Redesigning a two-helix minibinder against histones H3 and H4

Target, histones H3 and H4, shown as one continuous chain: MSVELPFAPVDTIIRRNAGNLRVSSEATEALTRRIQEQGAERAVGAAERATGDGRKTLMPEDFGVETVPDPDALELPIAPVDRIARLDIKDYRVSMDARIALASLLEAEADTVAAAAAMLARHAGRRTVKGEDIELYDELGPYFE
Starting binder, 64 residues: MSELEEEIEELEKIIDTLESVIKDDRKSPYPKDPQYRKVYALFLTAIDKMEEAIERLKEELKKQ

Backbone model:
Amino acid sequence: MSVELPFAPVDTIIRRNAGNLRVSSEATEALTRRIQEQGAERAVGAAERATGDGRKTLMPEDFGVETVPDPDALELPIAPVDRIARLDIKDYRVSMDARIALASLLEAEADTVAAAAAMLARHAGRRTVKGEDIELYDELGPYFE
Amino acid sequence: MSELEEEIEELEKIIDTLESVIKDDRKSPYPKDPQYRKVYALFLTAIDKMEEAIERLKEELKKQ
């Protein structure tokens, strides 16, 4: 899987949730991969909803988003998110508002994962958030529902 | 040790870790932070679901 997101915005998201902990490059890389996987998966689901509605353009409601935030409030850049949305779908347009909607969902998920990783790192007595903290959170995925 | 027993042990280890994290976090200066409260709830949910999975695995183990 190619890396579409720059690491810097993801690193910023982790740091804003980590308090005084340091953030390893492996944690940033792991969260970046997770965000891309989630984005591609959400776009496949959104495409299915658009097709069911007779559309070829993804809209914010296809992502379950009613209110699209100001993109300037987001750390995640919109253009890479659009590229992620297109990884596993063909012959769909993605509206600008849908790109922003997806970015906002991914950023919220990234914030949640980063906060969980910080809690795990503190419990381990570490001063650094590591990739293993992100990976442990991923192992919990089947059990959040 | 069977695959079922190994899976049960792995889930039990994860549960122990999460319960310990939750206990330590109650001593944190950030118990009211909405993001931490969200993660706290997610870990509690995960514990409940993993306990349910362990119950099902133990019933499967009895059939052996």

Histones H3 and H4 pair with each other and help package DNA in the nucleus. The site lies mostly on target helices and has two parts. One is largely nonpolar with some polar edges: N17, D111, T112, A115, A116, M119, L120 and H123. The other, near the end of the chain, combines greasy and aromatic residues with acidic ones: L136, Y137, E139, L140, Y143, F144 and E145. The binder lays two helices across it. From helix 1, L11 packed against the target's Y143, L18 against L140, and V21 against M119 and H123, while S20 and D24 hydrogen-bonded to H123. From helix 2, V39 and F43 covered the target's alanines and M119, and L42, T45, A46, K49 and M50 lined the Y143 and F144 end. One blemish was the binder's E10, which sat near the target's E139, like charge facing like. Nobody measured binding here: the structures and the effects of every substitution are computed, the output of a prediction model.

The first round tried K49->Q on helix 2. Carrying it, the binder was predicted to be unchanged in binding relative to the current lead, which was still the starting design. K49 had packed against the target's Y143 and E145, and Q49 did the same. The lysine's positive charge near E145 therefore seems to have counted for little, an inference from the unchanged prediction. The lead stayed as it was.

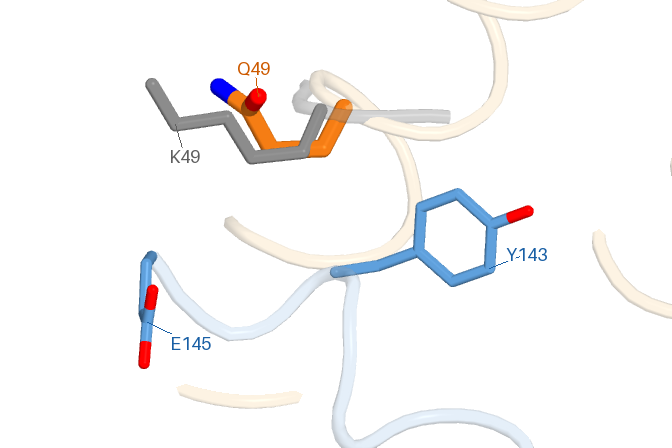
Close-up of K49->Q, with the old side chain in gray, the new one in orange and the target's Y143 and E145 in blue. Only one of the repeated predictions is pictured each time, with dashes for its possible hydrogen bonds; only those that persist from model to model count as bonds in the text.

The next round paired L18->M on helix 1 with A46->L on helix 2. The predicted effect on the binder's hold on the target was a much looser one. In the lead, L18 packed on the target's L140, and A46 sat against Y143 and F144. The model could not place the altered binder with any confidence, so the new contacts are unknown. The larger leucine may have been too big for the space A46 filled, but the two changes were never separated. The pair was dropped.

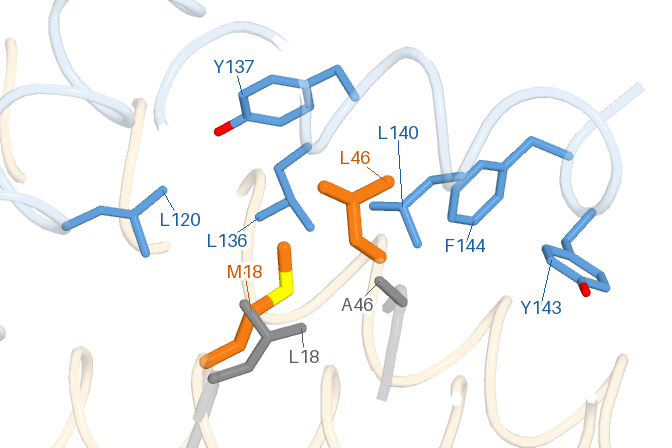
Close-up of A46->L and L18->M, with the target's L120, L136, Y137, L140, Y143 and F144.

V21->Q came next, alone, on helix 1. Following it, the complex with the target was predicted to be far less stable. V21 had packed on the target's M119 and H123; with glutamine there, no reliable placement emerged. The likely reason is polarity: glutamine puts a polar group where a small nonpolar side chain had met M119. The lead was kept.

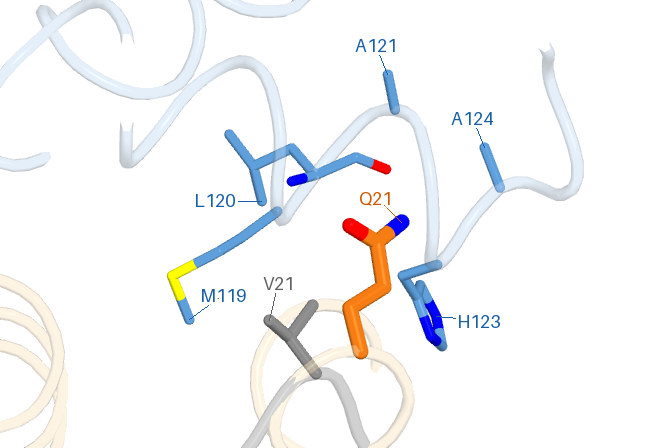
Close-up of V21->Q, the variant laid onto the earlier design's pose, with the target's M119, L120, A121, H123 and A124.

L11->G and V39->W were then made together. The predicted binding call against the target was a large loss. L11 had packed on the target's Y143, and glycine has no side chain to do that. V39 had packed on A115, A116 and M119, where tryptophan is far bulkier. Either change could plausibly hurt, but the model gave no dependable pose and the round cannot divide the blame. Neither was carried forward.

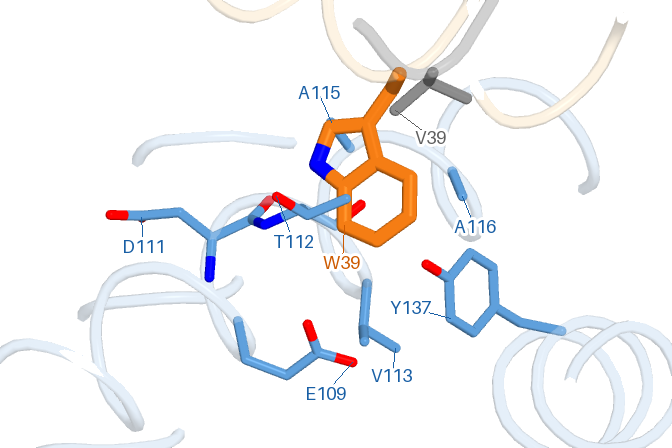
Close-up of V39->W, the variant laid onto the earlier design's pose, with the target's E109, D111, T112, V113, A115, A116 and Y137.

L11->F/L42->M followed, one substitution on each helix. Taken on its own, this variant was predicted to bind the target about as tightly as the current lead. F11 still packed on the target's Y143. M42 kept the contact with F144 that L42 had made and added T112 and Y137, while the binder's neighboring F43 also reached F144. The extra contacts brought no predicted benefit, perhaps because one nonpolar side chain had simply replaced another at both positions. The lead did not change.

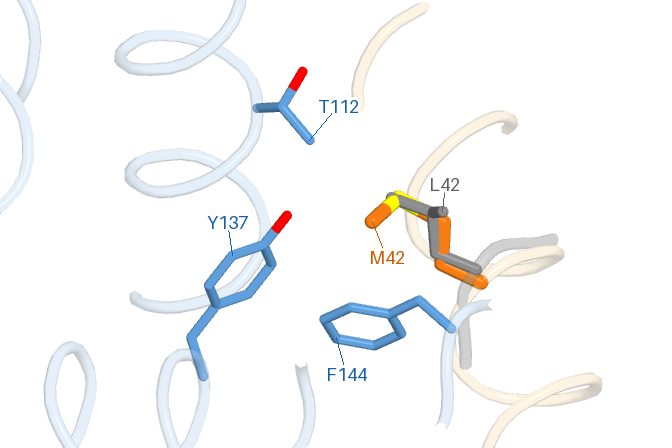
Close-up of L42->M, with the target's T112, Y137 and F144.

The following round combined L18->T on helix 1 with K38->Y on helix 2. Carrying both, the binder was predicted to be badly impaired in binding relative to the lead. L18 had packed on the target's L140, and K38 had packed on T112 and hydrogen-bonded to it. No trustworthy pose came back. Threonine is smaller and more polar than leucine, so a weaker grip on L140 is a reasonable guess, though K38->Y may share the fault. Both were set aside.

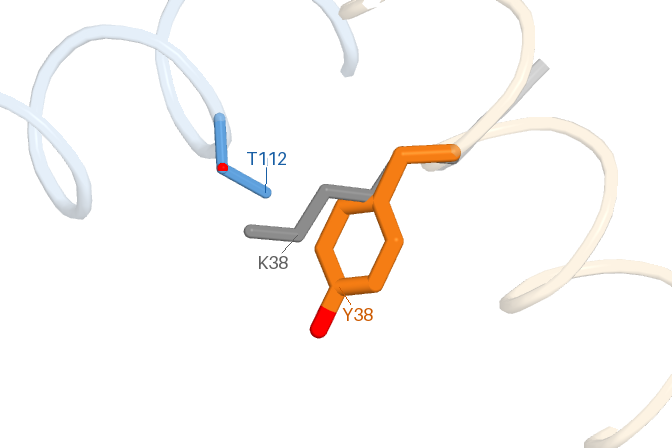
Close-up of K38->Y, with the target's T112.

I14->L/S20->G changed two positions on helix 1. The predicted effect on the binder's hold was a tighter one. Position 14 lay at the edge of the site before and after, with I14 near the target's E139 and L140 and L14 near L136 and E139. S20 gave up its hydrogen bond to H123, and G20 only grazed that residue. The contacts do not explain the gain, and the pair was not split. Both substitutions entered the current lead.

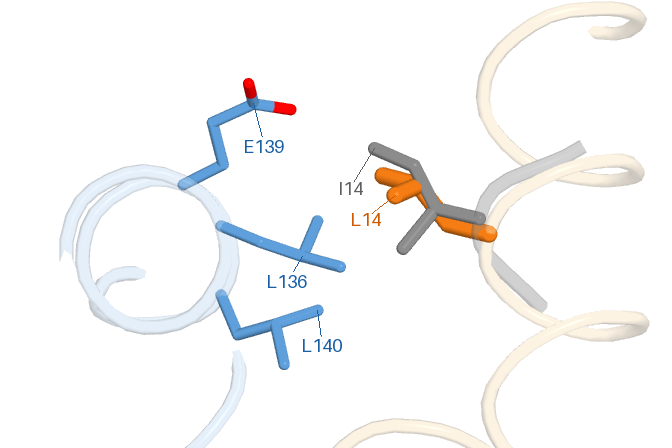
Close-up of I14->L, with the target's L136, E139 and L140.

V21->A/K49->N was built on that lead. Following it, the complex was predicted to be more stable. A21 kept its packing on the target's H123 but let go of M119. N49 still packed on Y143, lost E145, and gained a side-chain hydrogen bond to the backbone of Y143. Elsewhere, the binder's Q35 lost its contacts with T112, and K38 lost its hydrogen bond there. The new bond from N49 may have helped, since Q49 had made none and had brought no gain, but V21->A arrived at the same time. Both were carried forward.

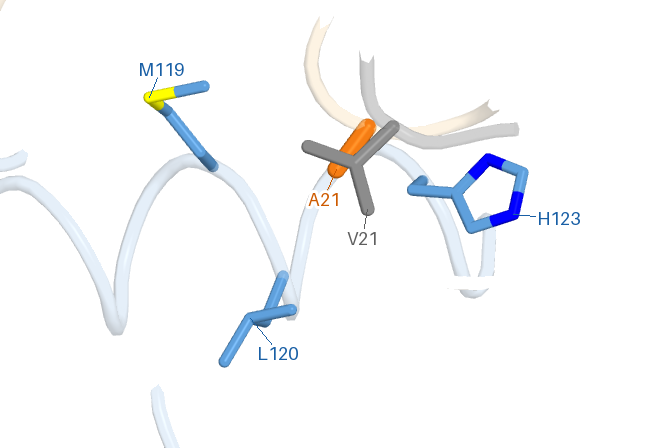
Close-up of V21->A, with the target's M119, L120 and H123.

Next came I22->P on helix 1 with Y36->F at the start of helix 2. The predicted binding call was a large loss. P22 packed on the target's M119, which I22 had only brushed. F36 kept M119 but lost A115 and the side-chain hydrogen bond that Y36 had made to the backbone of N17. A21 also touched M119, and D25 formed a salt bridge with the target's R122. Proline fits poorly within a helix, which may be why these added contacts did not rescue the design. The lead stood.

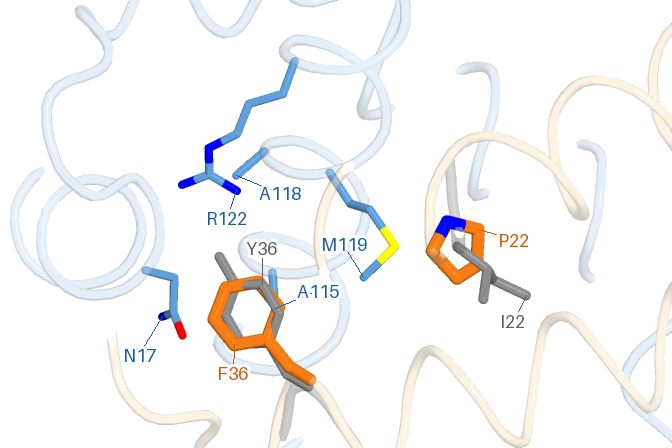
Close-up of Y36->F and I22->P, with the target's N17, A115, A118, M119 and R122.

D16->T, on helix 1, was tested by itself. Taken alone, this variant was predicted to bind the target about as tightly as the current lead. D16 had sat at the fringe, barely in reach of the target's H123, and T16 did likewise. With so little contact either way, a negligible effect is unsurprising. The aspartate was retained.

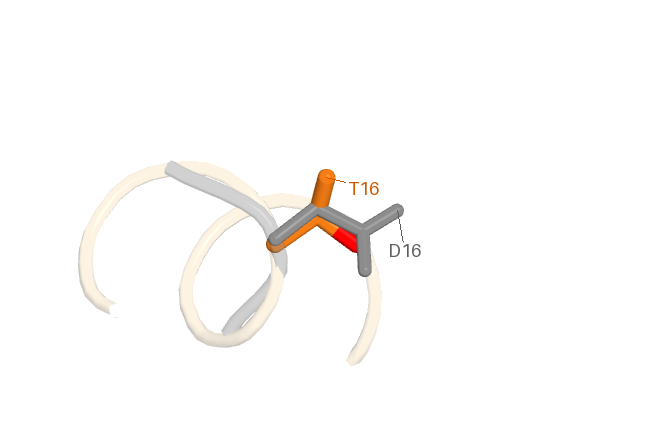
Close-up of D16->T, where no target residue is close enough to be drawn.

Q35->N shortened a side chain in the loop between the helices. Carrying it, the binder was predicted to be improved in binding relative to the lead. Q35 had hydrogen-bonded to the target's N17 and packed on N17 and D111. N35 lay near N17, D111, T112 and A115 without a firm contact to any of them. The binder's D33 now packed on A115, while Y36 lost its bond to N17 and its packing on A115 and M119. On contacts alone this looks like a net loss, so the gain remains unexplained. N35 joined the lead.

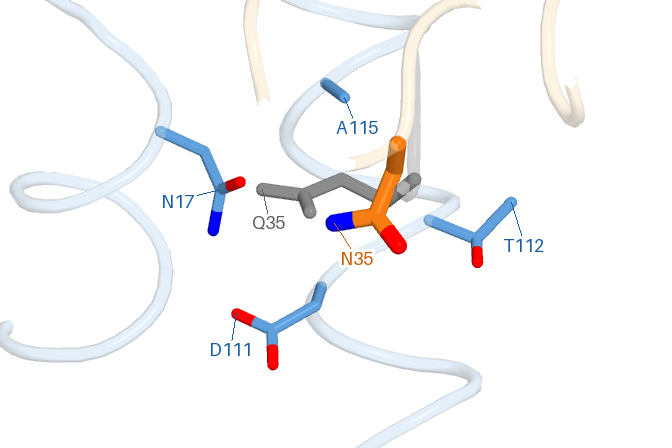
Close-up of Q35->N, with the target's N17, D111, T112 and A115.

Y40->L was made on helix 2. The predicted effect on the binder's hold was a looser one. Y40 had packed on the target's M119, and L40 made no lasting contact. F43 picked up M119 and N35 hydrogen-bonded to N17, but D33 lost A115. The likeliest cause is that leucine lacks the broad aromatic ring that had covered M119. Tyrosine was kept.

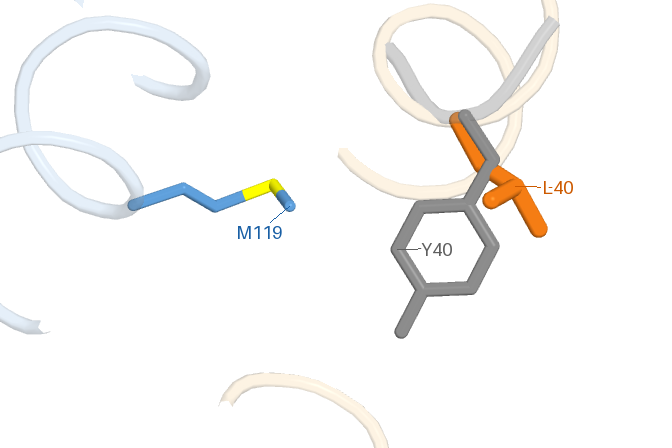
Close-up of Y40->L, with the target's M119.

G20->M on helix 1 was paired with Y36->H on helix 2. Following both, the complex was predicted to be far less stable. M20 packed on the target's H123, which G20 had merely grazed, and H36 stayed as marginal to M119 as Y36 had been. The binder's N35 and K38 gained hydrogen bonds to N17 and T112, and F43 gained M119, while D33 lost A115 and T45 lost F144. These contacts do not account for so large a drop, and the two changes were not tested apart. The lead was unchanged.

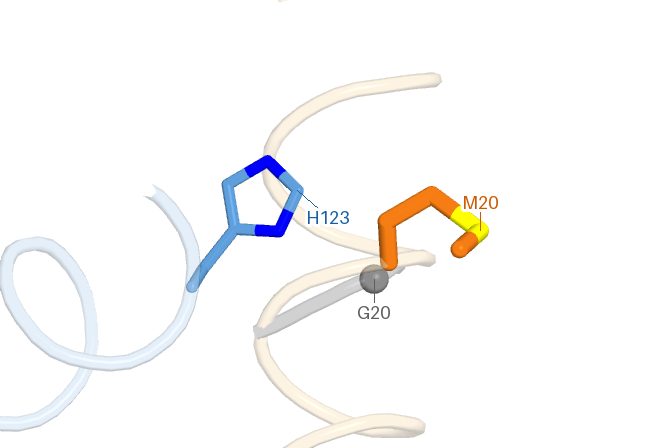
Close-up of G20->M, with the target's H123.

E10->R on helix 1 and M50->L on helix 2 were tried together. The predicted binding call was a loss. R10 turned the clash of like charges with the target's E139 into a salt bridge, and L50 still packed on Y143. L14 gained L140, and N35 gained N17 and D111. Against that, L11 lost Y143, F43 lost L140 and D33 lost A115. The lost nonpolar packing may have outweighed the better charge match, though the pair leaves this open. E10 and M50 remained.

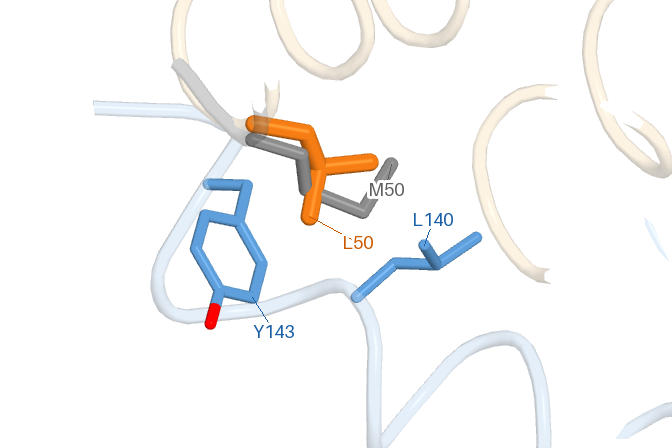
Close-up of M50->L, with the target's L140 and Y143.

T17->I/A21->V placed two larger nonpolar side chains on helix 1. Taken on its own, this variant was predicted to bind the target less tightly than the current lead. I17 packed on the target's L136, and V21 regained M119 while keeping H123. L14 reached L140, and N35 touched N17 and D111, but D25 lost M119 and D33 lost A115. Added bulk may have shifted the helix's fit, but the contacts do not settle it. A21 and T17 were kept.

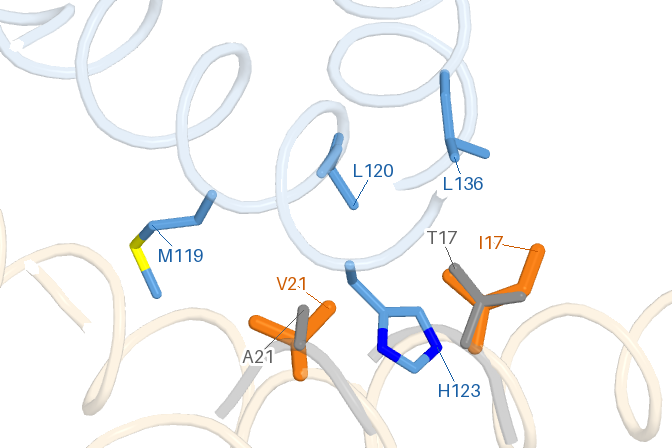
Close-up of A21->V and T17->I, with the target's M119, L120, H123 and L136.

R56->E reversed a charge toward the far end of helix 2. Carrying it, the binder was predicted to be unchanged in binding relative to the lead. Neither R56 nor E56 had a steady contact with the target, which probably explains the indifference. The arginine stayed.

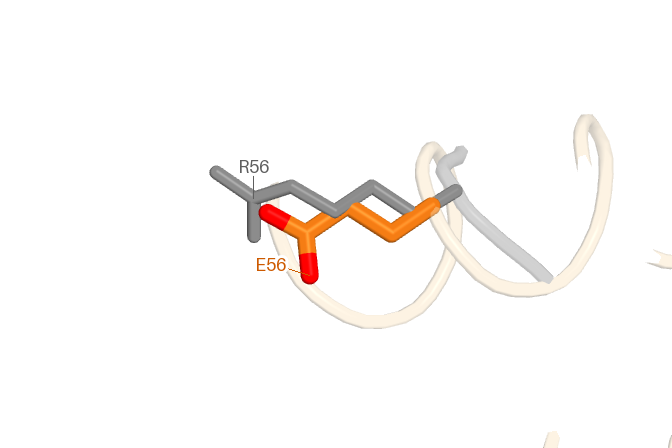
Close-up of R56->E, where no target residue is close enough to be drawn.

The overall best was therefore the lead set by Q35->N, which also carried I14->L, S20->G, V21->A and K49->N. It was predicted to bind far better than the starting design, with a confidently modelled interface.

Best design: MSELEEEIEELEKLIDTLEGAIKDDRKSPYPKDPNYRKVYALFLTAIDNMEEAIERLKEELKKQ

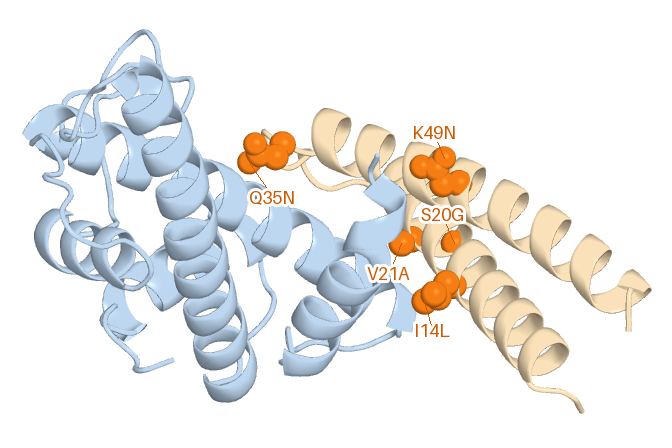
The whole final complex, target in pale blue and binder in pale orange, with the side chains that differ from the start as orange spheres.

What the predictions favor is a mostly nonpolar binder face with a few well-placed polar groups. On helix 1, position 11 should offer a nonpolar side chain to the target's Y143; leucine served, and phenylalanine was tolerated alongside L42->M. Leucine at 18 faces L140, and both variants that replaced it did much worse, though always with a partner change. Position 21 wants something small and nonpolar: glutamine alone was very costly, and alanine appeared in the better design of both pairs that compared it with valine. Position 20 seems to favor glycine, with the same caution about paired changes. On helix 2, V39, L42, F43, A46 and M50 supply the nonpolar packing, and Y40 should stay aromatic over M119. Asparagine suits position 49, where it can bond to the backbone of Y143, and also position 35, for reasons the contacts do not show. Things to avoid are a polar side chain at 21, proline within helix 1, and trust in contact gains alone: new salt bridges and extra packing often accompanied weaker predicted binding. Changes at 16 and 56, away from firm contact, made little difference.